Designing a minibinder against adrenal ferredoxin

The surface in question is a patch of helix and loop on adrenal ferredoxin, a small iron-sulfur protein that carries electrons. The patch mixes charged, polar and hydrophobic side chains. All structures and outcomes here are computed, and none was measured in a laboratory.

Target sequence: SSSEDKITVHFINRDGEKLTAKGKIGDSLLDVVVENNLDIDGFGACEGTLACSTCHLIFEDHVYEKLDVITDEENDMLDLAYGLTDRSRLGCQICLSKWMDNMTVRVPEAVADARQSVDVGKNS

Starting binder, 64 residues: NEAERRLRRIIEIILAILRIILERRYGPEEAERLYNRYRARLYRARDERRLFIIARNILRQIFQ

In silico complex, binder last:
């Protein structure tokens, strides 16, 4: 049957557009974005290797509280994320579970991976 | 100037508290290692908003 263990996730893009996608249990949120070709500019530049923060997503409070414990490696990269909030995680580290079905995640404002964007004068 | 001095002052207060917490939960070598890690993370904050977010994440990690 085609009733695989898939769940639905809603991504609110930077312009407010709602992008709805399905992903398999066990896939990361990065996998969902890539496999569904979601139009989120610059998302997942390091392909989940924790070398960037471009898979930064903002979660609803009730979802955030139930996410698996964040690792030191994720925290180190997340600390550098543009638009950091108290409900932020890196999507490449969040793997889908059944309870996440129909959750909404928000893409932070204009996030640029330092390796992808030429930072021509923004410092301090 | 005053904003930067206030930020550093808050960071040092947080670190003093963290040292106590870490020394009570971990052995001395592990507590020192974690302290140095968390100090580096807290000093990444360029304003109070980011500082408190990082501090909260540290506490969640310790008390998870």
């Amino acid at each position: 049957s085609s009733s695989e263990d898939k769940i639905t996730v809603h991504f609110i893009n930077r312009d407010g557009e709602k992008l709805t996608a399905k992903g398999k249990i066990g896939d990361s949120l990065l996998d969902v974005v890539v496999e569904n070709n979601l139009d989120i500019d610059g998302f997942g530049a390091c392909e989940g290797t924790l070398a960037c923060s471009t898979c930064h997503l903002i979660f609803e409070d009730h979802v955030y509280e139930k996410l698996d414990v964040i690792t030191d490696e994720e925290n180190d990269m997340l600390d550098l994320a543009y638009g950091l909030t108290d409900r932020s995680r890196l999507g490449c580290q969040i793997c889908l579970s059944k309870w996440m079905d129909n959750m909404t995640v928000r893409v932070p404002e204009a996030v640029a991976d330092a390796r992808q964007s030429v930072d021509v004068g923004k410092n301090s | 100037n005053e904003a930067e001095r206030r930020l550093r002052r808050i960071i040092e207060i947080i670190l003093a508290i963290l040292r106590i917490i870490l020394e009570r939960r971990y052995g001395p070598e592990e507590a020192e290692r974690l302290y140095n890690r968390y100090r580096a993370r807290l000093y990444r904050a360029r304003d109070e908003r980011r500082l408190f977010i990082i501090a909260r994440n540290i506490l969640r990690q310790i008390f998870q």

Each design adds mutations to the working design, the best binder so far, and is compared with it. At first this is the starting binder, which cannot be placed reliably on the target.

Design 1. Is Arg41 to Ser, in the binder's second helix, predicted to be an improvement or a regression? Result: a regression. A long, positive side chain gives way to a short, polar one, but neither version docks convincingly, so no contact explains the drop. The working design stays.

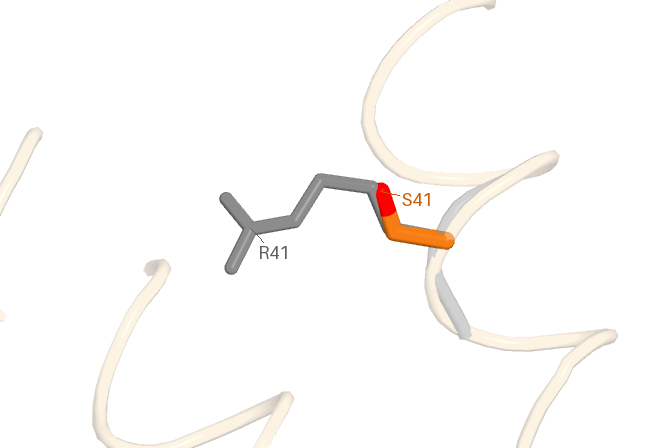
Arg41 to Ser, with the old binder overlaid on the new pose, the old side chain gray and the new one orange; target residues, blue in these close-ups, are too distant to appear. Each close-up shows one of several predicted models, with close polar atoms joined by dashes; some don't hold up in repeat predictions, and the text doesn't count them.

Design 2. How does Arg41 to Leu affect predicted binding? Result: negatively, most likely. A hydrophobic replacement also leaves the binder's position uncertain and is dropped. Both replacements remove a positive charge, which may matter against an acidic protein.

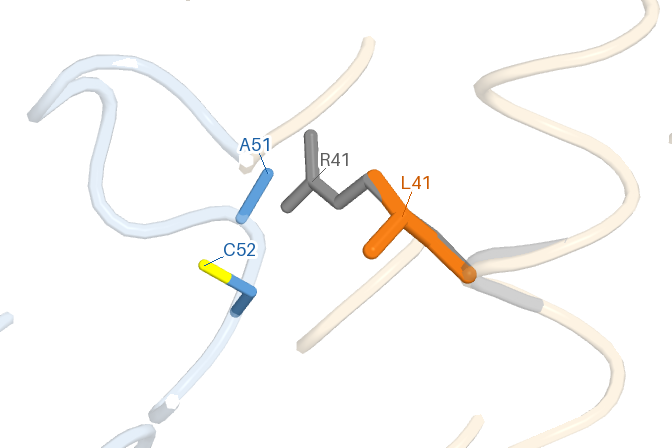
Arg41 to Leu near target Ala51 and Cys52, with the old binder overlaid on the new pose.

Design 3. Should Ile53 to Phe, in the binder's third helix, bind worse than the working design? Result: yes, it is predicted to. An aromatic ring replaces a compact, branched side chain, but without a trustworthy pose we cannot say whether shape is the cause. Ile53 stays.

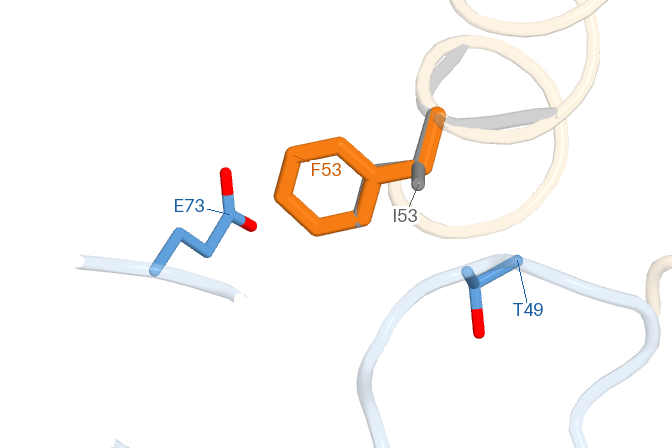
Ile53 to Phe near target Thr49 and Glu73, with the old binder overlaid on the new pose.

Design 4. Would you regret ordering Arg41 to Leu, Arg49 to Ala and Ile53 to Leu together? Result: probably, as predicted binding gets worse. The set strips positive charge from the second and third helices and reshapes a hydrophobic side chain. Docking stays uncertain, the blame cannot be divided, and none is kept.

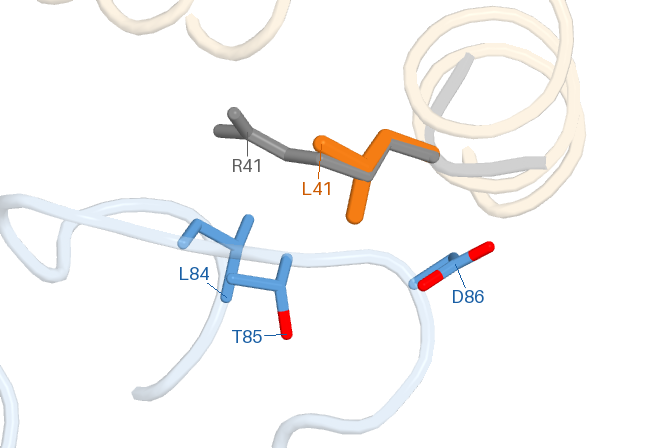
Arg41 to Leu near target Leu84, Thr85 and Asp86, with the old binder overlaid on the new pose.

Design 5. Are Arg37 to His, Arg41 to Tyr and Arg44 to His together a gain or a loss? Result: a predicted loss. Largely neutral rings replace a stripe of arginines along the second helix. No dependable interface emerges to explain the result, and the arginines stay.

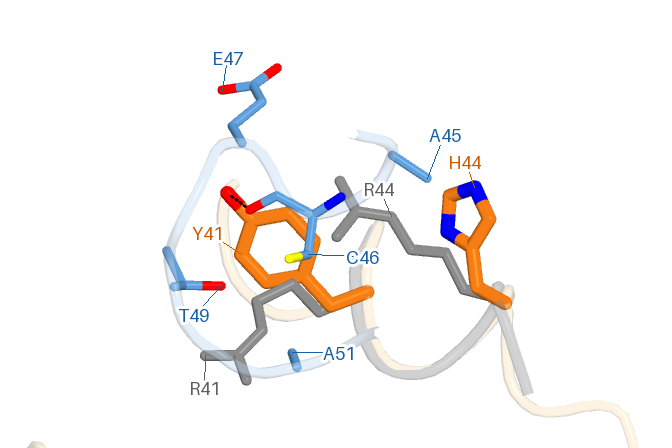
Arg41 to Tyr and Arg44 to His near target Ala45, Cys46, Glu47, Thr49 and Ala51, with the old binder overlaid on the new pose.

Design 6. Is Arg44 to Phe alone an improvement or a regression? Result: a predicted regression. Phenylalanine cannot form salt bridges as arginine can, though with both poses in doubt that is only a possible reason. Arg44 stays.

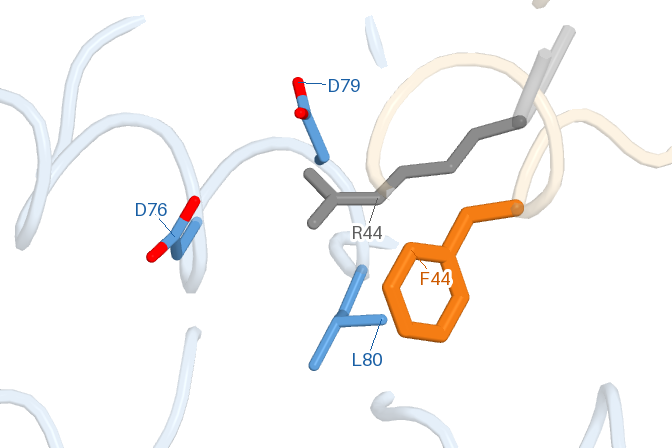
Arg44 to Phe near target Asp76, Asp79 and Leu80.

Design 7. What impact is Ile53 to Arg expected to have? Result: a negative one, most likely. The binder still finds no definite site, so extra positive charge is not automatically useful. The mutation is dropped.

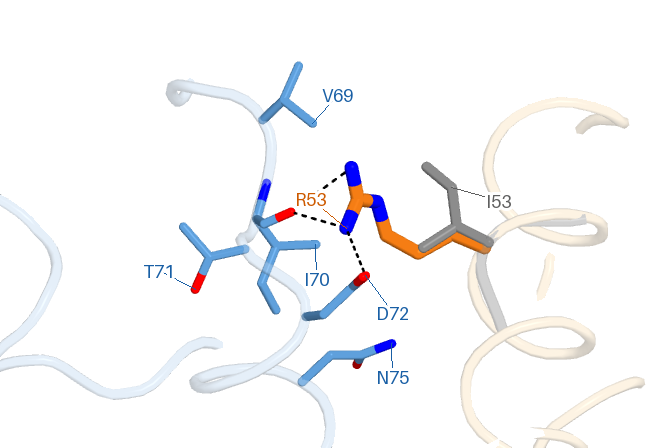
Ile53 to Arg near target Val69 through Asp72 and Asn75, with the old binder overlaid on the new pose.

Design 8. Should Gln64 to Glu, at the binder's tail end, weaken binding? Result: yes, according to the prediction. The shape hardly changes, but a negative charge appears. Repulsion from the acidic target is plausible, though the pose is too uncertain to show it. Gln64 stays.

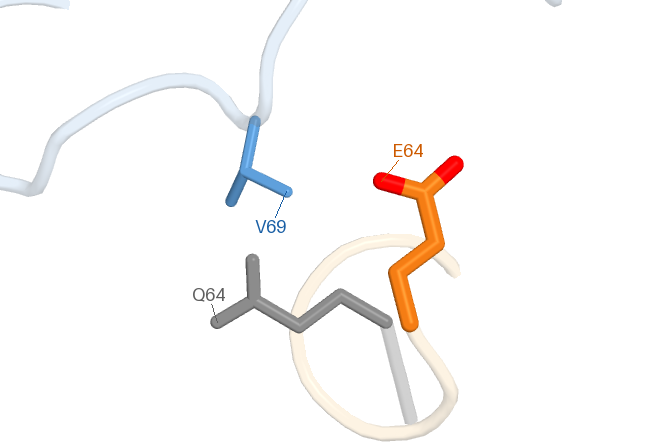
Gln64 to Glu near target Val69.

Design 9. Is Arg37 to Ile a mutation you would regret ordering? Result: probably, since modelled binding worsens. Isoleucine's side chain offers neither charge nor hydrogen bonds, and no reliable contacts are available to explain the drop. It is discarded.

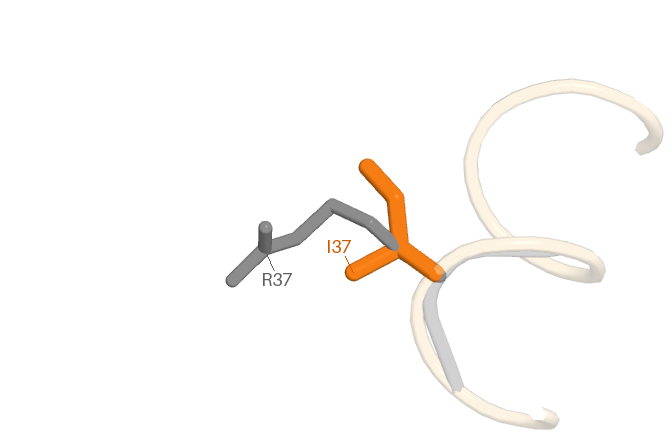
Arg37 to Ile, with the old binder overlaid on the new pose and no target residue close enough to draw.

Design 10. Would Arg41 to Ile, Arg46 to Pro and Arg49 to Glu together be a gain or a loss? Result: a computed loss. The binder becomes much less positive, and proline constrains the loop between its second and third helices. Placement remains unresolved, no single mutation can be blamed, and all are dropped.

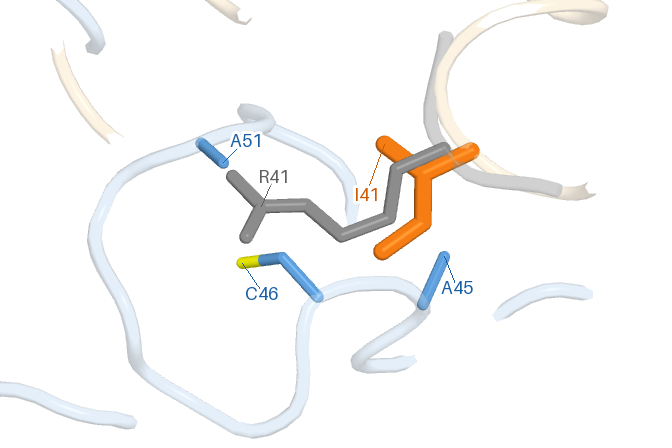
Arg41 to Ile near target Ala45, Cys46 and Ala51, with the old binder overlaid on the new pose.

Design 11. Is Arg60 to Tyr, late in the third helix, an improvement or a regression? Result: a predicted regression. Trading charge for an aromatic ring yields no credible docking, so the cause stays open. The starting binder remains the working design.

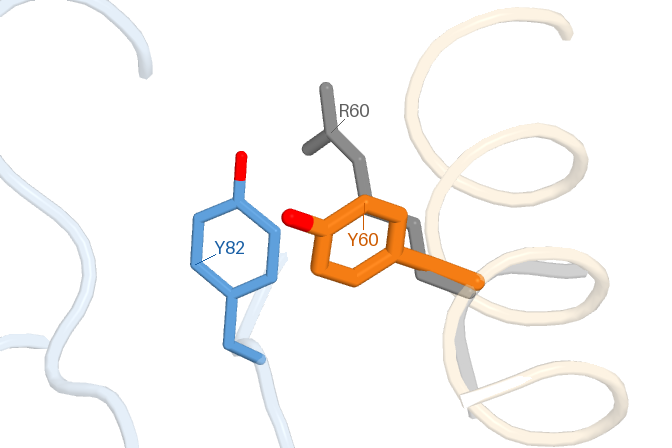
Arg60 to Tyr near target Tyr82, with the old binder overlaid on the new pose.

Design 12. How does Asn57 to Ser, in the third helix, affect predicted binding? Result: positively, most likely. The previously unplaced binder now settles on the target, with Ser57 just grazing target Tyr64 and Asn75. Such light contact suggests that the smaller side chain helps by making room for the helix. This becomes the working design.

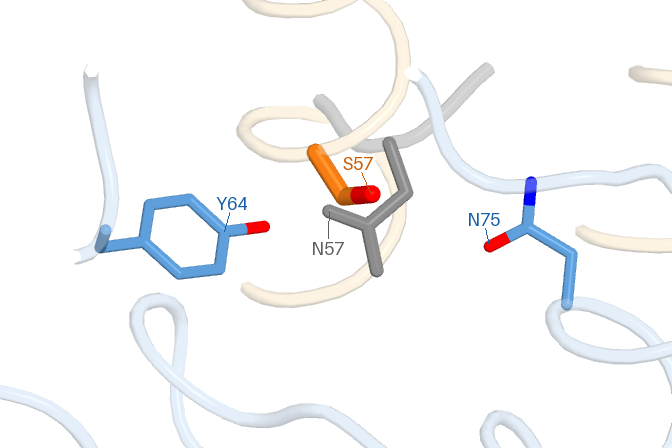
Asn57 to Ser near target Tyr64 and Asn75.

Design 13. Should Arg37 to Tyr, Arg46 to Gln and Gln61 to Ala together bind worse than the working design? Result: no, they are predicted to bind far better. Binder Arg37 made salt bridges with target Asp72 and Asp76, packed against Asp72 and hydrogen-bonded to its backbone. Tyr37 gives up the salt bridges but keeps the rest, and it also rests against Asp76 and hydrogen-bonds to it. A ring bearing a hydroxyl seems suited to this double job. Binder Arg44 also gains packing against target Asp79. Position 46 has no lasting target contact either way, while Ala61, in the third helix, loses glutamine's hydrogen bond to the backbone of target Ile70. Tyr37 is a tempting explanation, but no design isolates it. All three mutations are carried forward.

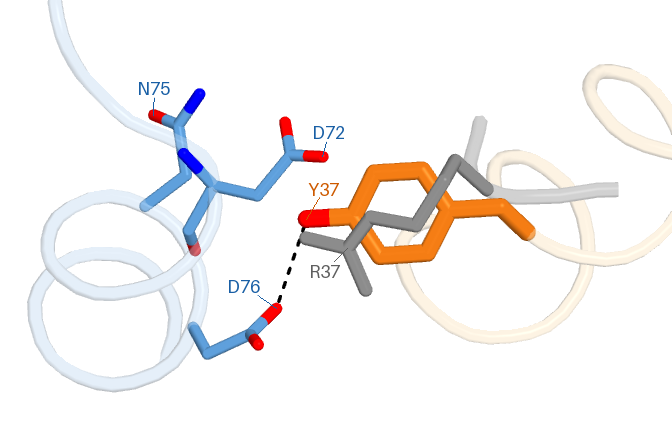
Arg37 to Tyr near target Asp72, Asn75 and Asp76.

Design 14. Would you regret ordering Ile53 to Thr? Result: probably, because predicted binding gets far worse. Binder Ile53 lay against the target loop of Leu84, Thr85 and Asp86, and with the smaller, more polar threonine the whole pose becomes unreliable. Isoleucine's particular hydrophobic shape probably anchors the helix. That would also fit the earlier setbacks with Phe, Arg and, among other mutations, Leu, although those designs had no firm pose. Ile53 stays.

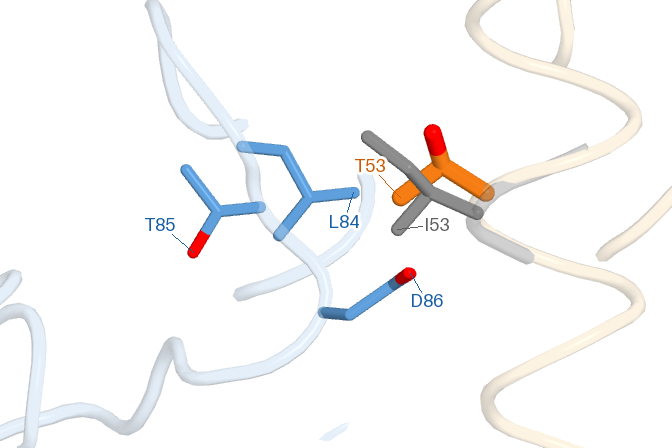
Ile53 to Thr near target Leu84, Thr85 and Asp86.

Design 15. Is Arg50 to His, early in the third helix, a gain or a loss? Result: a predicted gain. Binder Arg50 hydrogen-bonded to the backbone of target Asp79 and Ala81 and leaned on Leu84. His50 retains only the bond to Asp79, and binder Arg60 now sits near the like charge of target Arg87. These contacts do not explain the improvement. His50 joins the working design.

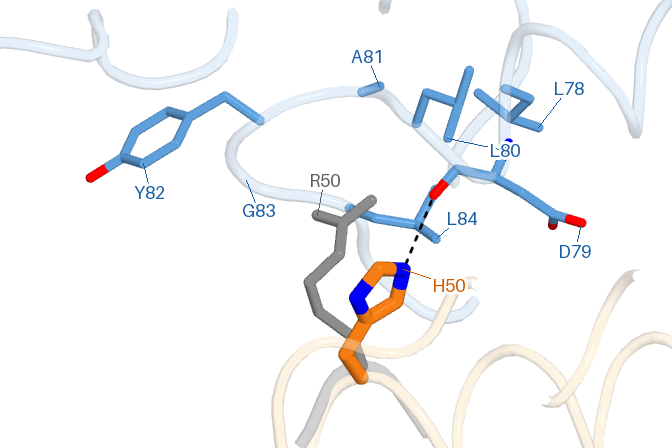
Arg50 to His near the target stretch from Leu78 to Leu84.

Design 16. Is Arg9 to Ile, in the binder's first helix, an improvement or a regression? Result: neither, as it is predicted to perform on par. Neither side chain stays in touch with the target, which probably explains the indifference. The working design is unchanged.

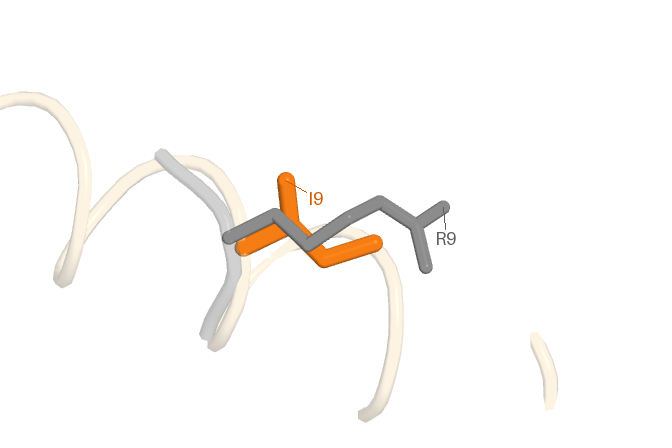
Arg9 to Ile, with no target residue close enough to draw.

Design 17. What is the impact of Arg9 to Ile, Ile10 to Leu and Ala40 to Glu together? Result: negligible for predicted binding, most likely. These first- and second-helix positions make no persistent target contact before or after, so even a new negative charge appears tolerable here. None is carried forward.

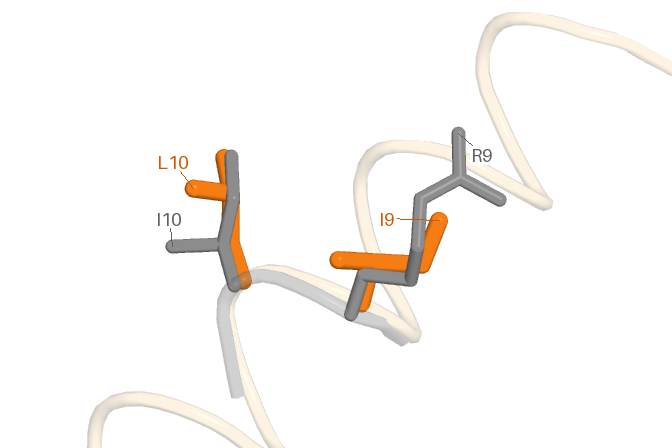
Arg9 to Ile and Ile10 to Leu, with no target residue close enough to draw.

The best binder overall is design 15, which carries Tyr37, Gln46, His50, Ser57 and Ala61. It is predicted to bind far better than the starting binder, through a confidently modelled interface.

Final sequence: NEAERRLRRIIEIILAILRIILERRYGPEEAERLYNYYRARLYRAQDERHLFIIARSILRAIFQ

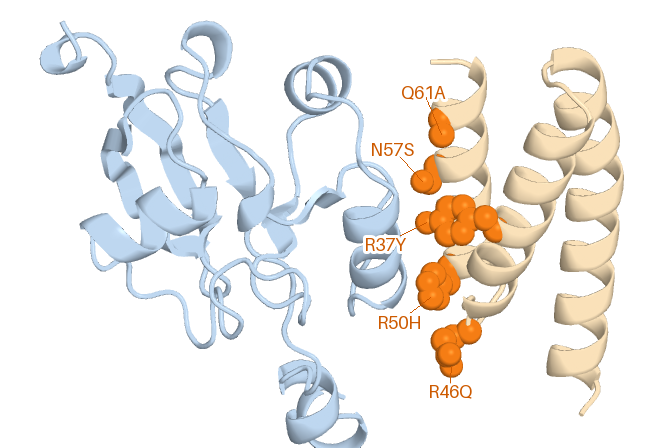
The whole final complex, with the target pale blue, the binder pale orange and the side chains that differ from the start shown as orange spheres.

What does this target want? The predictions favor a binder whose second helix meets the target's acidic helix with hydrogen bonds and positive charge. Binder Tyr37 lies over target Asp72 and Asp76. Binder Arg41 packs against Asn75 and forms a salt bridge with Asp79, while Arg44 pairs with Asp76 and Asp79 and touches Leu80.

On the third helix, the predictions favor hydrophobic isoleucines, with Ile53 against target Leu84 through Asp86 and Ile54 against Asp79, plus a small serine at 57. Polar side chains surround them: binder Arg49 and His50 hydrogen-bond to the backbone of target Leu84 and Asp79 respectively, Arg56 forms a salt bridge with Asp86, and Arg60 hydrogen-bonds to Tyr64. At the tail, binder Gln64 rests on target Val69.

Above all, the predictions argue against a smaller, polar residue at binder position 53. More tentatively, since those designs never docked reliably, they discourage replacing Arg41, Arg44 or Arg60, or making position 64 acidic. The mutations tried away from the interface, at 9, 10 and 40, leave predicted binding about the same.